Fitting a nanobody to a Salinibacterium OB-fold protein

The target is a Zn-ribbon domain-containing OB-fold protein from an unclassified Salinibacterium, possibly just one domain of it. The site spans a set of beta strands, the loop near the N-terminus and neighboring helices. The binder is a 120-residue nanobody.

Target sequence: MNHPVVIRDAASSDFFEALSRDVFLLTRDRETGRVLDVQETPHMDPDRIEQFAASGYATVVSSSIIHIRGAGGVPSRDFVGIVRLDEGPWWWTRFGEVDSLLPEGARMRVAFDKSSVDRGGEVIPFFVPRIP

Starting nanobody: QVQLQESGGGLVQAGGSLRLSCAASGSLSGVVMMGWYRQAPGKEREFVAGIFVDGTTVYADSVKGRFTISRDNDTVYLQMNSLKPEDTAVYYCAAIHFRGILGADGYFYWGQGTQVTVSS

Predicted complex (target, then binder):
Amino acid sequence: MNHPVVIRDAASSDFFEALSRDVFLLTRDRETGRVLDVQETPHMDPDRIEQFAASGYATVVSSSIIHIRGAGGVPSRDFVGIVRLDEGPWWWTRFGEVDSLLPEGARMRVAFDKSSVDRGGEVIPFFVPRIP
Amino acid sequence: QVQLQESGGGLVQAGGSLRLSCAASGSLSGVVMMGWYRQAPGKEREFVAGIFVDGTTVYADSVKGRFTISRDNDTVYLQMNSLKPEDTAVYYCAAIHFRGILGADGYFYWGQGTQVTVSS
């Protein structure tokens, strides 16, 4: 992976700490049980949220190819998109171990990209095809 | 920095239509998707529709077949047809940098929102 180094902020600290232990951390509304996506969580009352380890399984909603400039300006092509986590929420993600666009409905599992750790970067989650 | 300005909200009767616009300005380098979220009173913000830089579109199940997202340069549109009272919400334009896809939360950009009210 030749992606730019990701640096955590205060709102994402717990998420990245769990990733360093190969845990895909999710949050849910303690009162309703509804699982929240990462964009919702910083805006919730901390007393209402509860953290838990996700299964890591998901189903593709949409996939796309992007052309970006990585670290040092090197062009790259990545597969990105949205999965529906088995826990319910949609999750924006990069896809790995794929050579073409994924069809809606494809089964996926989370993997952990540790390639930036030696450069001070975070462990980054991405989704790969689930092998039956 | 990406700055987003929504327009086109308003009051409409059930079954009616509205077209939302979102003008993006600033540095769009690395933005991989633009789209719409909405937040109804007392509920969490939810995804509505998005369009990737390669033109691929995605819709929440609740709006498929009724809403159409499109893009013309740095402006994104949401055509909302067959509106229902359940569509009443503040609609937020969003832009997502690829670093946001990698988990860096500071790379989701939001507009100020535009109110859509659908009367029965």
């Amino acid at each position: 992976m030749n992606h730019p180094v990701v640096i955590r902020d205060a709102a994402s600290s717990d998420f990245f700490e769990a990733l360093s232990r190969d845990v895909f951390l999710l949050t849910r509304d303690r009162e309703t049980g509804r699982v929240l996506d990462v964009q919702e969580t910083p805006h919730m009352d901390p007393d209402r949220i509860e953290q838990f380890a996700a299964s890591g399984y998901a189903t593709v909603v949409s996939s796309s190819i992007i052309h970006i400039r990585g670290a040092g300006g090197v062009p790259s092509r990545d597969f990105v998109g949205i999965v529906r986590l088995d826990e319910g929420p949609w999750w924006w993600t990069r896809f790995g171990e794929v050579d073409s666009l994924l069809p809606e409905g494809a089964r996926m599992r989370v993997a952990f990209d540790k390639s930036s750790v030696d450069r001070g970067g975070e462990v980054i989650p991405f989704f790969v095809p689930r092998i039956p | 920095q990406v700055q987003l300005q929504e327009s086109g909200g308003g009051l409409v009767q059930a079954g009616g239509s509205l077209r939302l616009s979102c003008a993006a300005s600033g540095s769009l380098s690395g933005v991989v998707m633009m789209g719409w979220y909405r937040q109804a009173p007392g509920k969490e913000r939810e995804f509505v529709a998005g369009i990737f830089v390669d033109g691929t579109t995605v819709y929440a199940d609740s709006v498929k077949g009724r809403f159409t997202i499109s893009r013309d340069n740095d402006t994104v549109y949401l055509q909302m047809n067959s509106l229902k009272p359940e569509d009443t919400a503040v609609y937020y334009c969003a832009a997502i940098h690829f670093r946001g896809i990698l988990g860096a939360d500071g790379y989701f950009y939001w507009g100020q929102g535009t109110q859509v009210t659908v009367s029965s």

Every structure here is computed, and each verdict on binding comes from rating a modelled interface, with nothing measured. Numbering runs sequentially along each chain. All replacements are in the nanobody, and each mutant is built on and compared with the best design so far, the incumbent. The starting nanobody has no reliably predicted placement on the target.

The first mutant, D to F at position 105 in CDR3, is predicted to bind far better and becomes the incumbent. The nanobody now has a defined pose, with the new ring against the target's S12, F15, V38 and W91. This largely hydrophobic patch plausibly welcomes a phenyl ring more than a carboxylate, which is costly to strip of water.

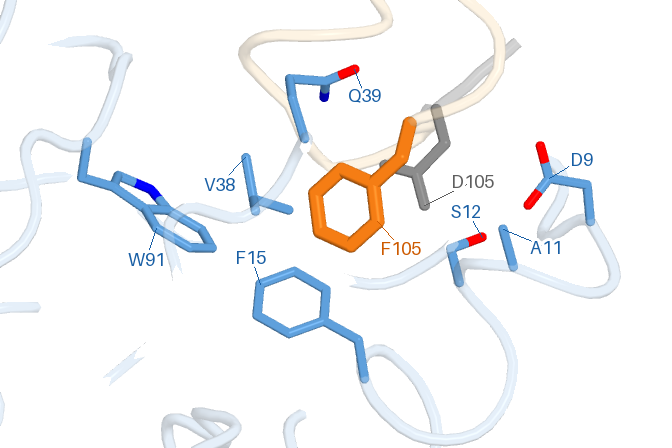
D to F at 105 near the target's S12, F15, V38 and W91, with the old side chain gray, the new one orange and target residues blue. Only one of the repeated predictions is pictured each time, with dashes for its possible hydrogen bonds; the text follows the consensus of the predictions, so the two can differ.

Next door, G to E at position 106 leaves predicted affinity about the same, and the incumbent stays. The glycine's backbone hydrogen bonds to the target's D9. Glutamate instead brings a negative charge close to that aspartate, apparently at little net cost.

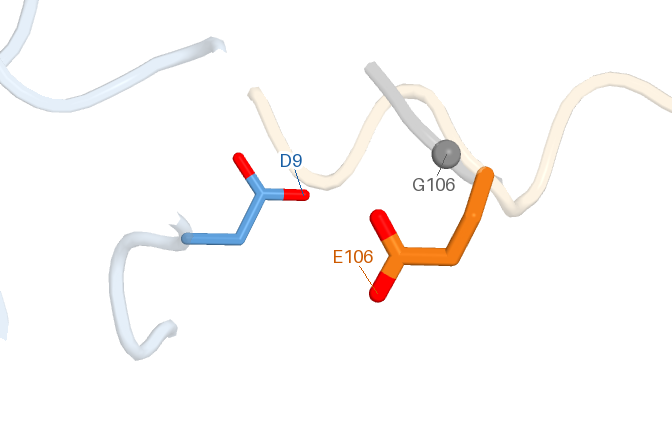
G to E at 106, beside the target's D9.

Combining L to I at position 102 with F to G at position 105 weakens predicted binding. The nanobody's L102 lies against the target's H3, P4, V6 and I124, and isoleucine keeps only V6 and I124. Glycine gives up everything the ring at 105 touched, and the backbone bond from 106 to the target's D9 also goes. Losing the ring is a likely cause, though the replacements are not separated.

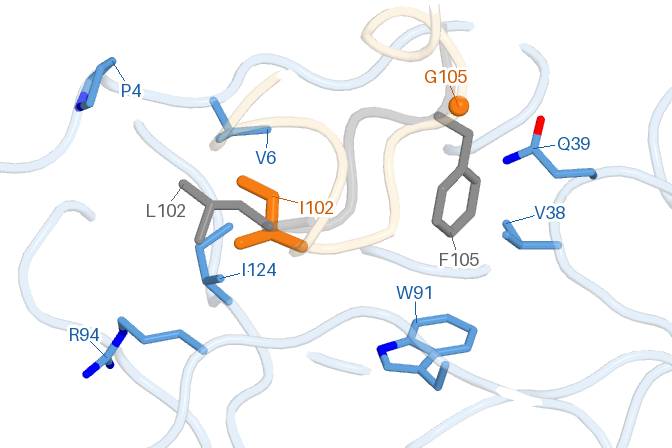
L to I at 102 and F to G at 105, with the target's P4, V6, V38, W91 and I124.

In CDR2, F to H at position 52 together with V to L at position 58 is strongly disfavored by the calculation. In the incumbent, F52 covers the target's S64, V80, G81 and I82, while V58 meets its S62, I82 and W90. The mutant cannot be placed with confidence. Histidine may be too polar for this strand surface, or leucine too long, or both.

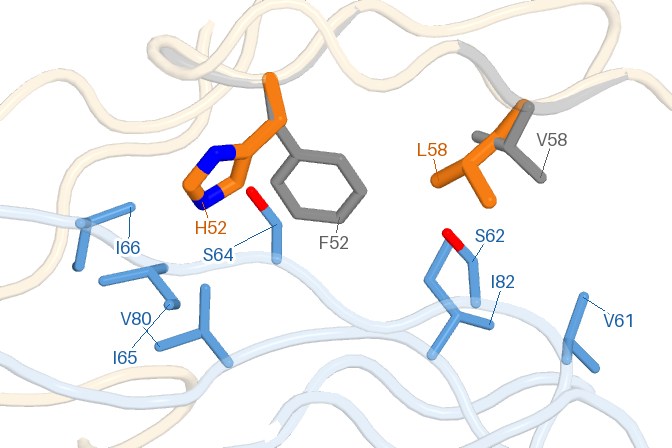
F to H at 52 and V to L at 58, laid onto the earlier pose near the target's S62, S64, V80 and I82.

A mutant with L to I at position 102 and G to N at position 103 is predicted to bind worse. Asparagine rests on the target's V6 and F16, where glycine only grazed the surface, but isoleucine holds just the target's H3 and I124. The nanobody's A104 gains contact with the target's V38 and Q39, while its V53, F98 and R99 lose contacts elsewhere. The binding loops seem to trade one fit for a poorer one.

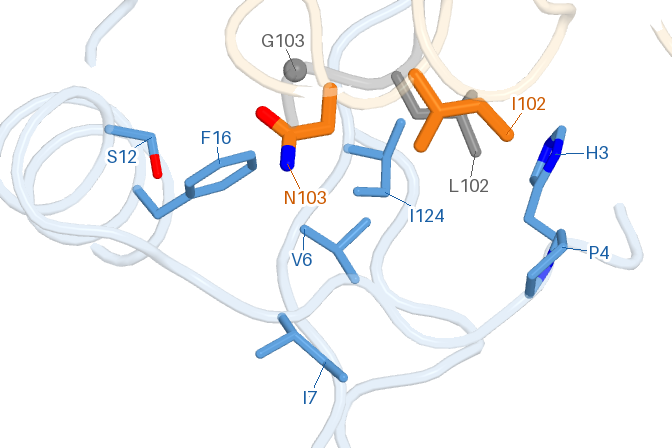
L to I at 102 and G to N at 103, with the target's H3, P4, V6, F16 and I124.

On its own, L to F at position 102 sharply lowers predicted affinity. The pose shifts, and the ring meets the target's R94 and I124, abandoning H3, P4 and V6. The nanobody's F98 leaves the target's I66, and its R99 loses a hydrogen bond to the backbone of target V5. A rigid ring seems a poor match for the space leucine fills.

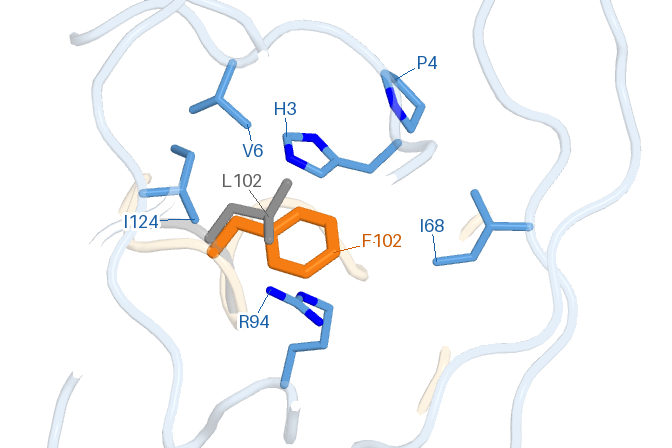
L to F at 102, among the target's H3, P4, V6, R94 and I124.

With L to Y at position 102, predicted binding is also far weaker. No dependable pose emerges, so there are no new contacts to weigh against leucine's. The result fits the idea that aromatic bulk is awkward here.

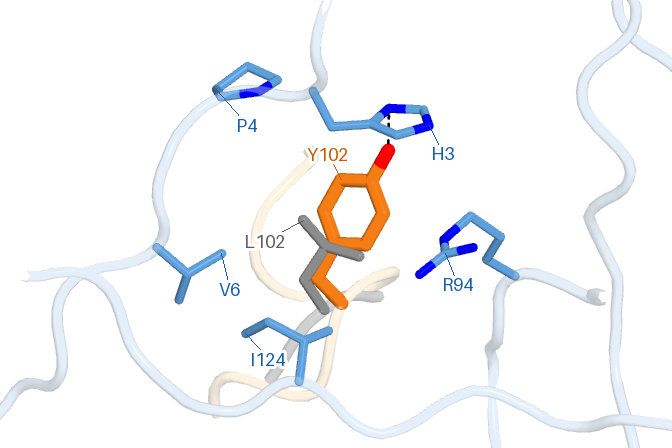
L to Y at 102, with the target's H3, P4, V6, R94 and I124.

Further along CDR3, F to T at position 108 is predicted to destabilize the complex severely. The phenylalanine lies against the target's Q39, and with small, polar threonine the nanobody has no settled placement.

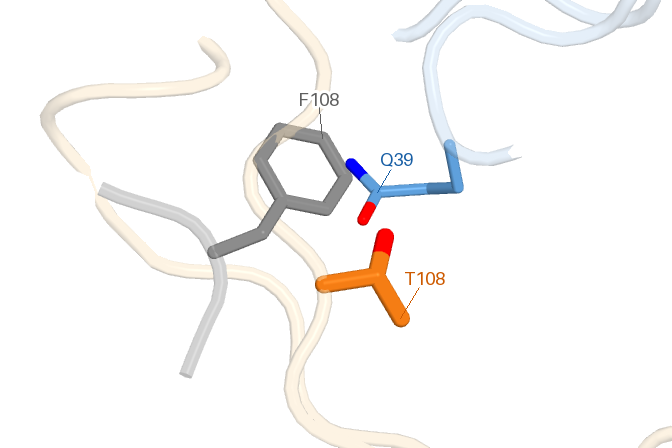
F to T at 108, next to the target's Q39.

The mutant with F to L at position 108 is likewise predicted to bind far worse. It too lacks a trustworthy pose, so hydrophobicity alone seems insufficient. The contact with the target's Q39 hardly explains losses this large, and the ring may also support the shape of CDR3.

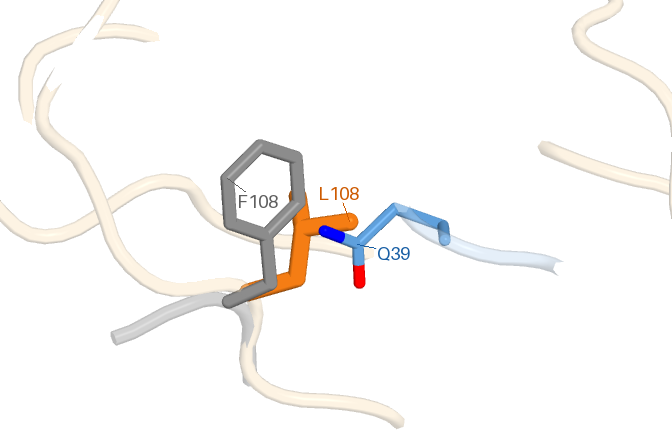
F to L at 108, laid onto the earlier pose beside the target's Q39.

Pairing L to F at position 102 with F to Y at position 105 is disfavored by the calculation. F102 now spreads over the target's M1, H3, V6, I68, R94 and I124. Tyrosine touches the target's A11, S12 and V38 but lets go of F15 and W91, and the nanobody's hydrogen bonds to target V5 and D9 disappear. The drop is smaller than with F102 alone, so tyrosine cannot simply be blamed.

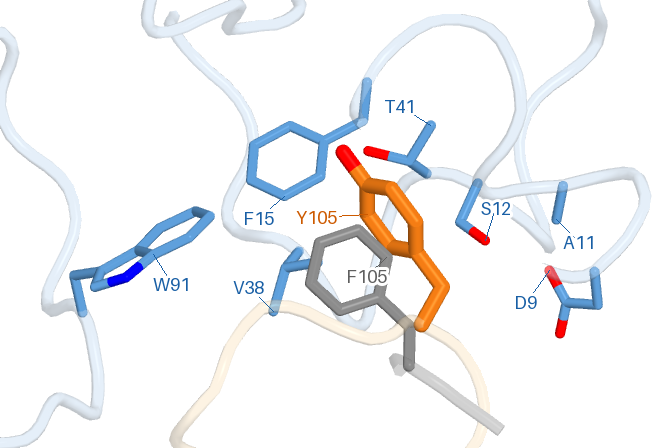
F to Y at 105, with the target's A11, S12, F15, V38 and W91.

With F to W at position 52 and A to L at position 104, predicted affinity rises steeply, and this mutant becomes the incumbent. Tryptophan keeps the old ring's contacts and adds a hydrogen bond to the target's S62, something its indole NH makes possible. Alanine only brushed the target, whereas leucine settles against its V6, R8, D9 and F16. The nanobody's M33 also reaches target I82, though its F98 loses target V80 and its R99 loses the bond to target V5. Both replacements look useful, but their shares are unknown.

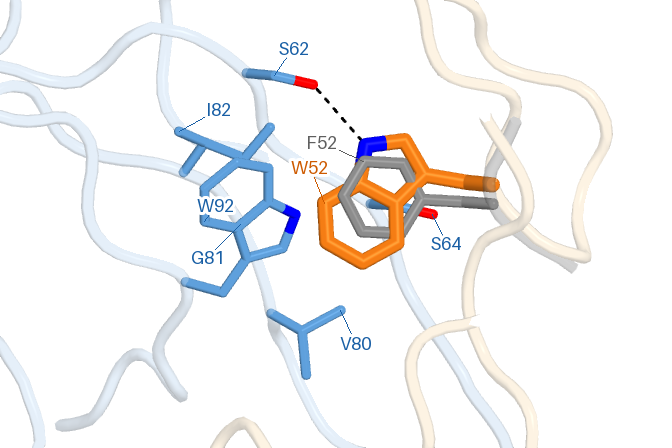
F to W at 52, over the target's S62, S64, V80, G81 and I82.

Making R to G at position 99 and L to I at position 104 gives weaker predicted binding. Glycine drops arginine's light contact with the target's P4, V5 and V6. Isoleucine keeps the target's V6 and F16 but swaps R8 and D9 for I124 and P125. The pose moves, and the nanobody's M33 and V53 lose the target's W92 and I66. Extra flexibility at 99 or the changed branching at 104 could be responsible.

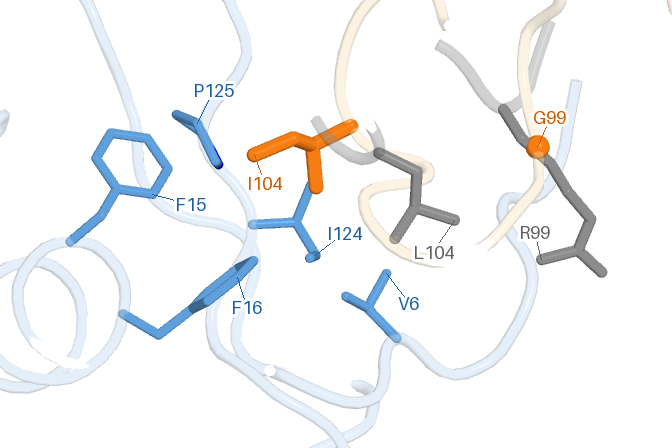
R to G at 99 and L to I at 104 near the target's V6, F16, I124 and P125, with the old binder laid onto the new pose.

The combination of F to S at position 98 and L to A at position 102 is predicted to bind far worse. F98 had rested on the target's P4, I66 and I68, and serine makes no lasting contact. Alanine loses the target's V6 and I124 and, in a shifted pose, forms a backbone hydrogen bond with its W92. That bond apparently cannot make up for removing two sizeable hydrophobic side chains.

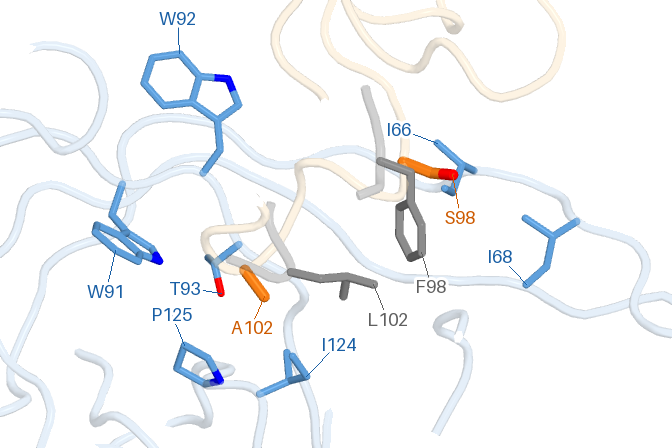
F to S at 98 and L to A at 102, with the target's I66, I68, W92 and I124.

Back in CDR2, T to R at position 56 leaves predicted binding essentially unchanged and is not kept. Threonine skims the target's S63 and S64, while the longer arginine reaches the target's own L101. It finds no salt bridge, and the position appears peripheral.

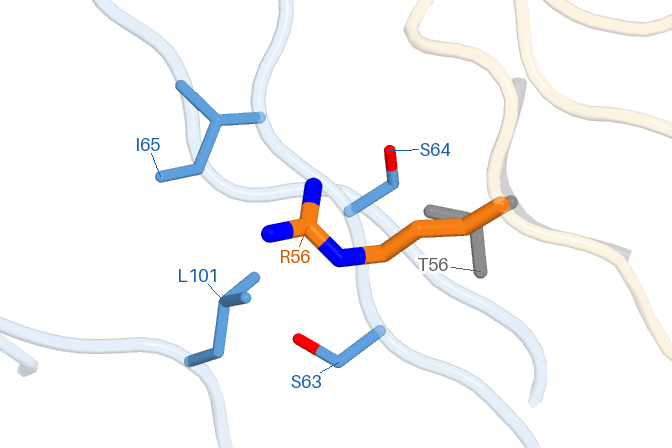
T to R at 56, near the target's S63, S64 and L101.

A mutant carrying I to L at position 101 and G to E at position 106 is predicted to bind better and becomes the incumbent. Leucine keeps isoleucine's contacts with the target's V80, W92 and T93 and extends to R94. Where glycine now only grazed the target's D9, glutamate lies along D9 and A11 despite the like charges. The nanobody's L102 regains target P4, while its M33 loses target I82. Glutamate alone was neutral earlier, which hints at leucine as the source of the gain, but that was in a different background.

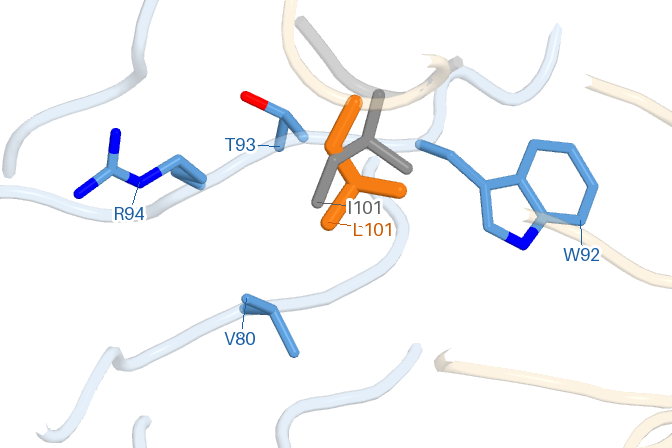
I to L at 101, against the target's V80, W92, T93 and R94.

That mutant is the best design overall, with a confidently modelled interface and far stronger predicted binding than the start. It carries W52, L101, L104, F105 and E106.

Final nanobody: QVQLQESGGGLVQAGGSLRLSCAASGSLSGVVMMGWYRQAPGKEREFVAGIWVDGTTVYADSVKGRFTISRDNDTVYLQMNSLKPEDTAVYYCAAIHFRGLLGLFEYFYWGQGTQVTVSS

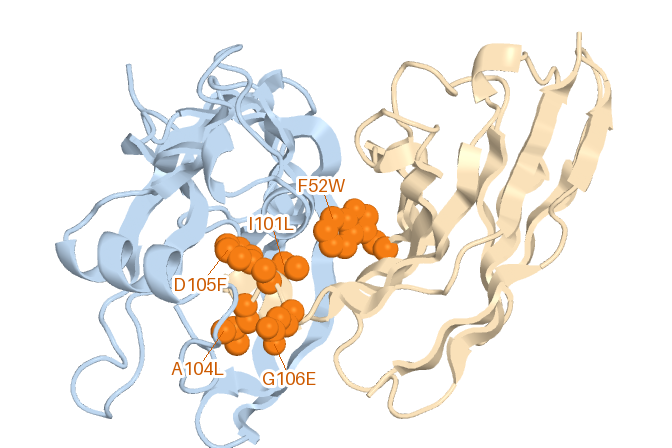
The whole final complex, with the target pale blue, the nanobody pale orange and side chains that differ from the start as orange spheres.

For this target, the predictions favor hydrophobic side chains of particular shapes. In CDR3, they favor phenylalanine at 105 against the target's F15, V38 and W91, phenylalanine at 108 by its Q39, and leucine at 102 between its N-terminal loop and I124. With evidence only from paired replacements, they also favor leucine at 104 on the target's V6 and F16, leucine at 101 by its W92, and phenylalanine at 98 on its I66. In CDR2, the preferred arrangement is tryptophan at 52, covering the target's V80 to I82 and hydrogen bonding to its S62, with valine at 58 nearby.

Positions 56 and 106 tolerate the charged residues tried. The calculations argue against aspartate at 105, aromatic rings at 102, smaller side chains at 108, and shrinking 98 and 102 together.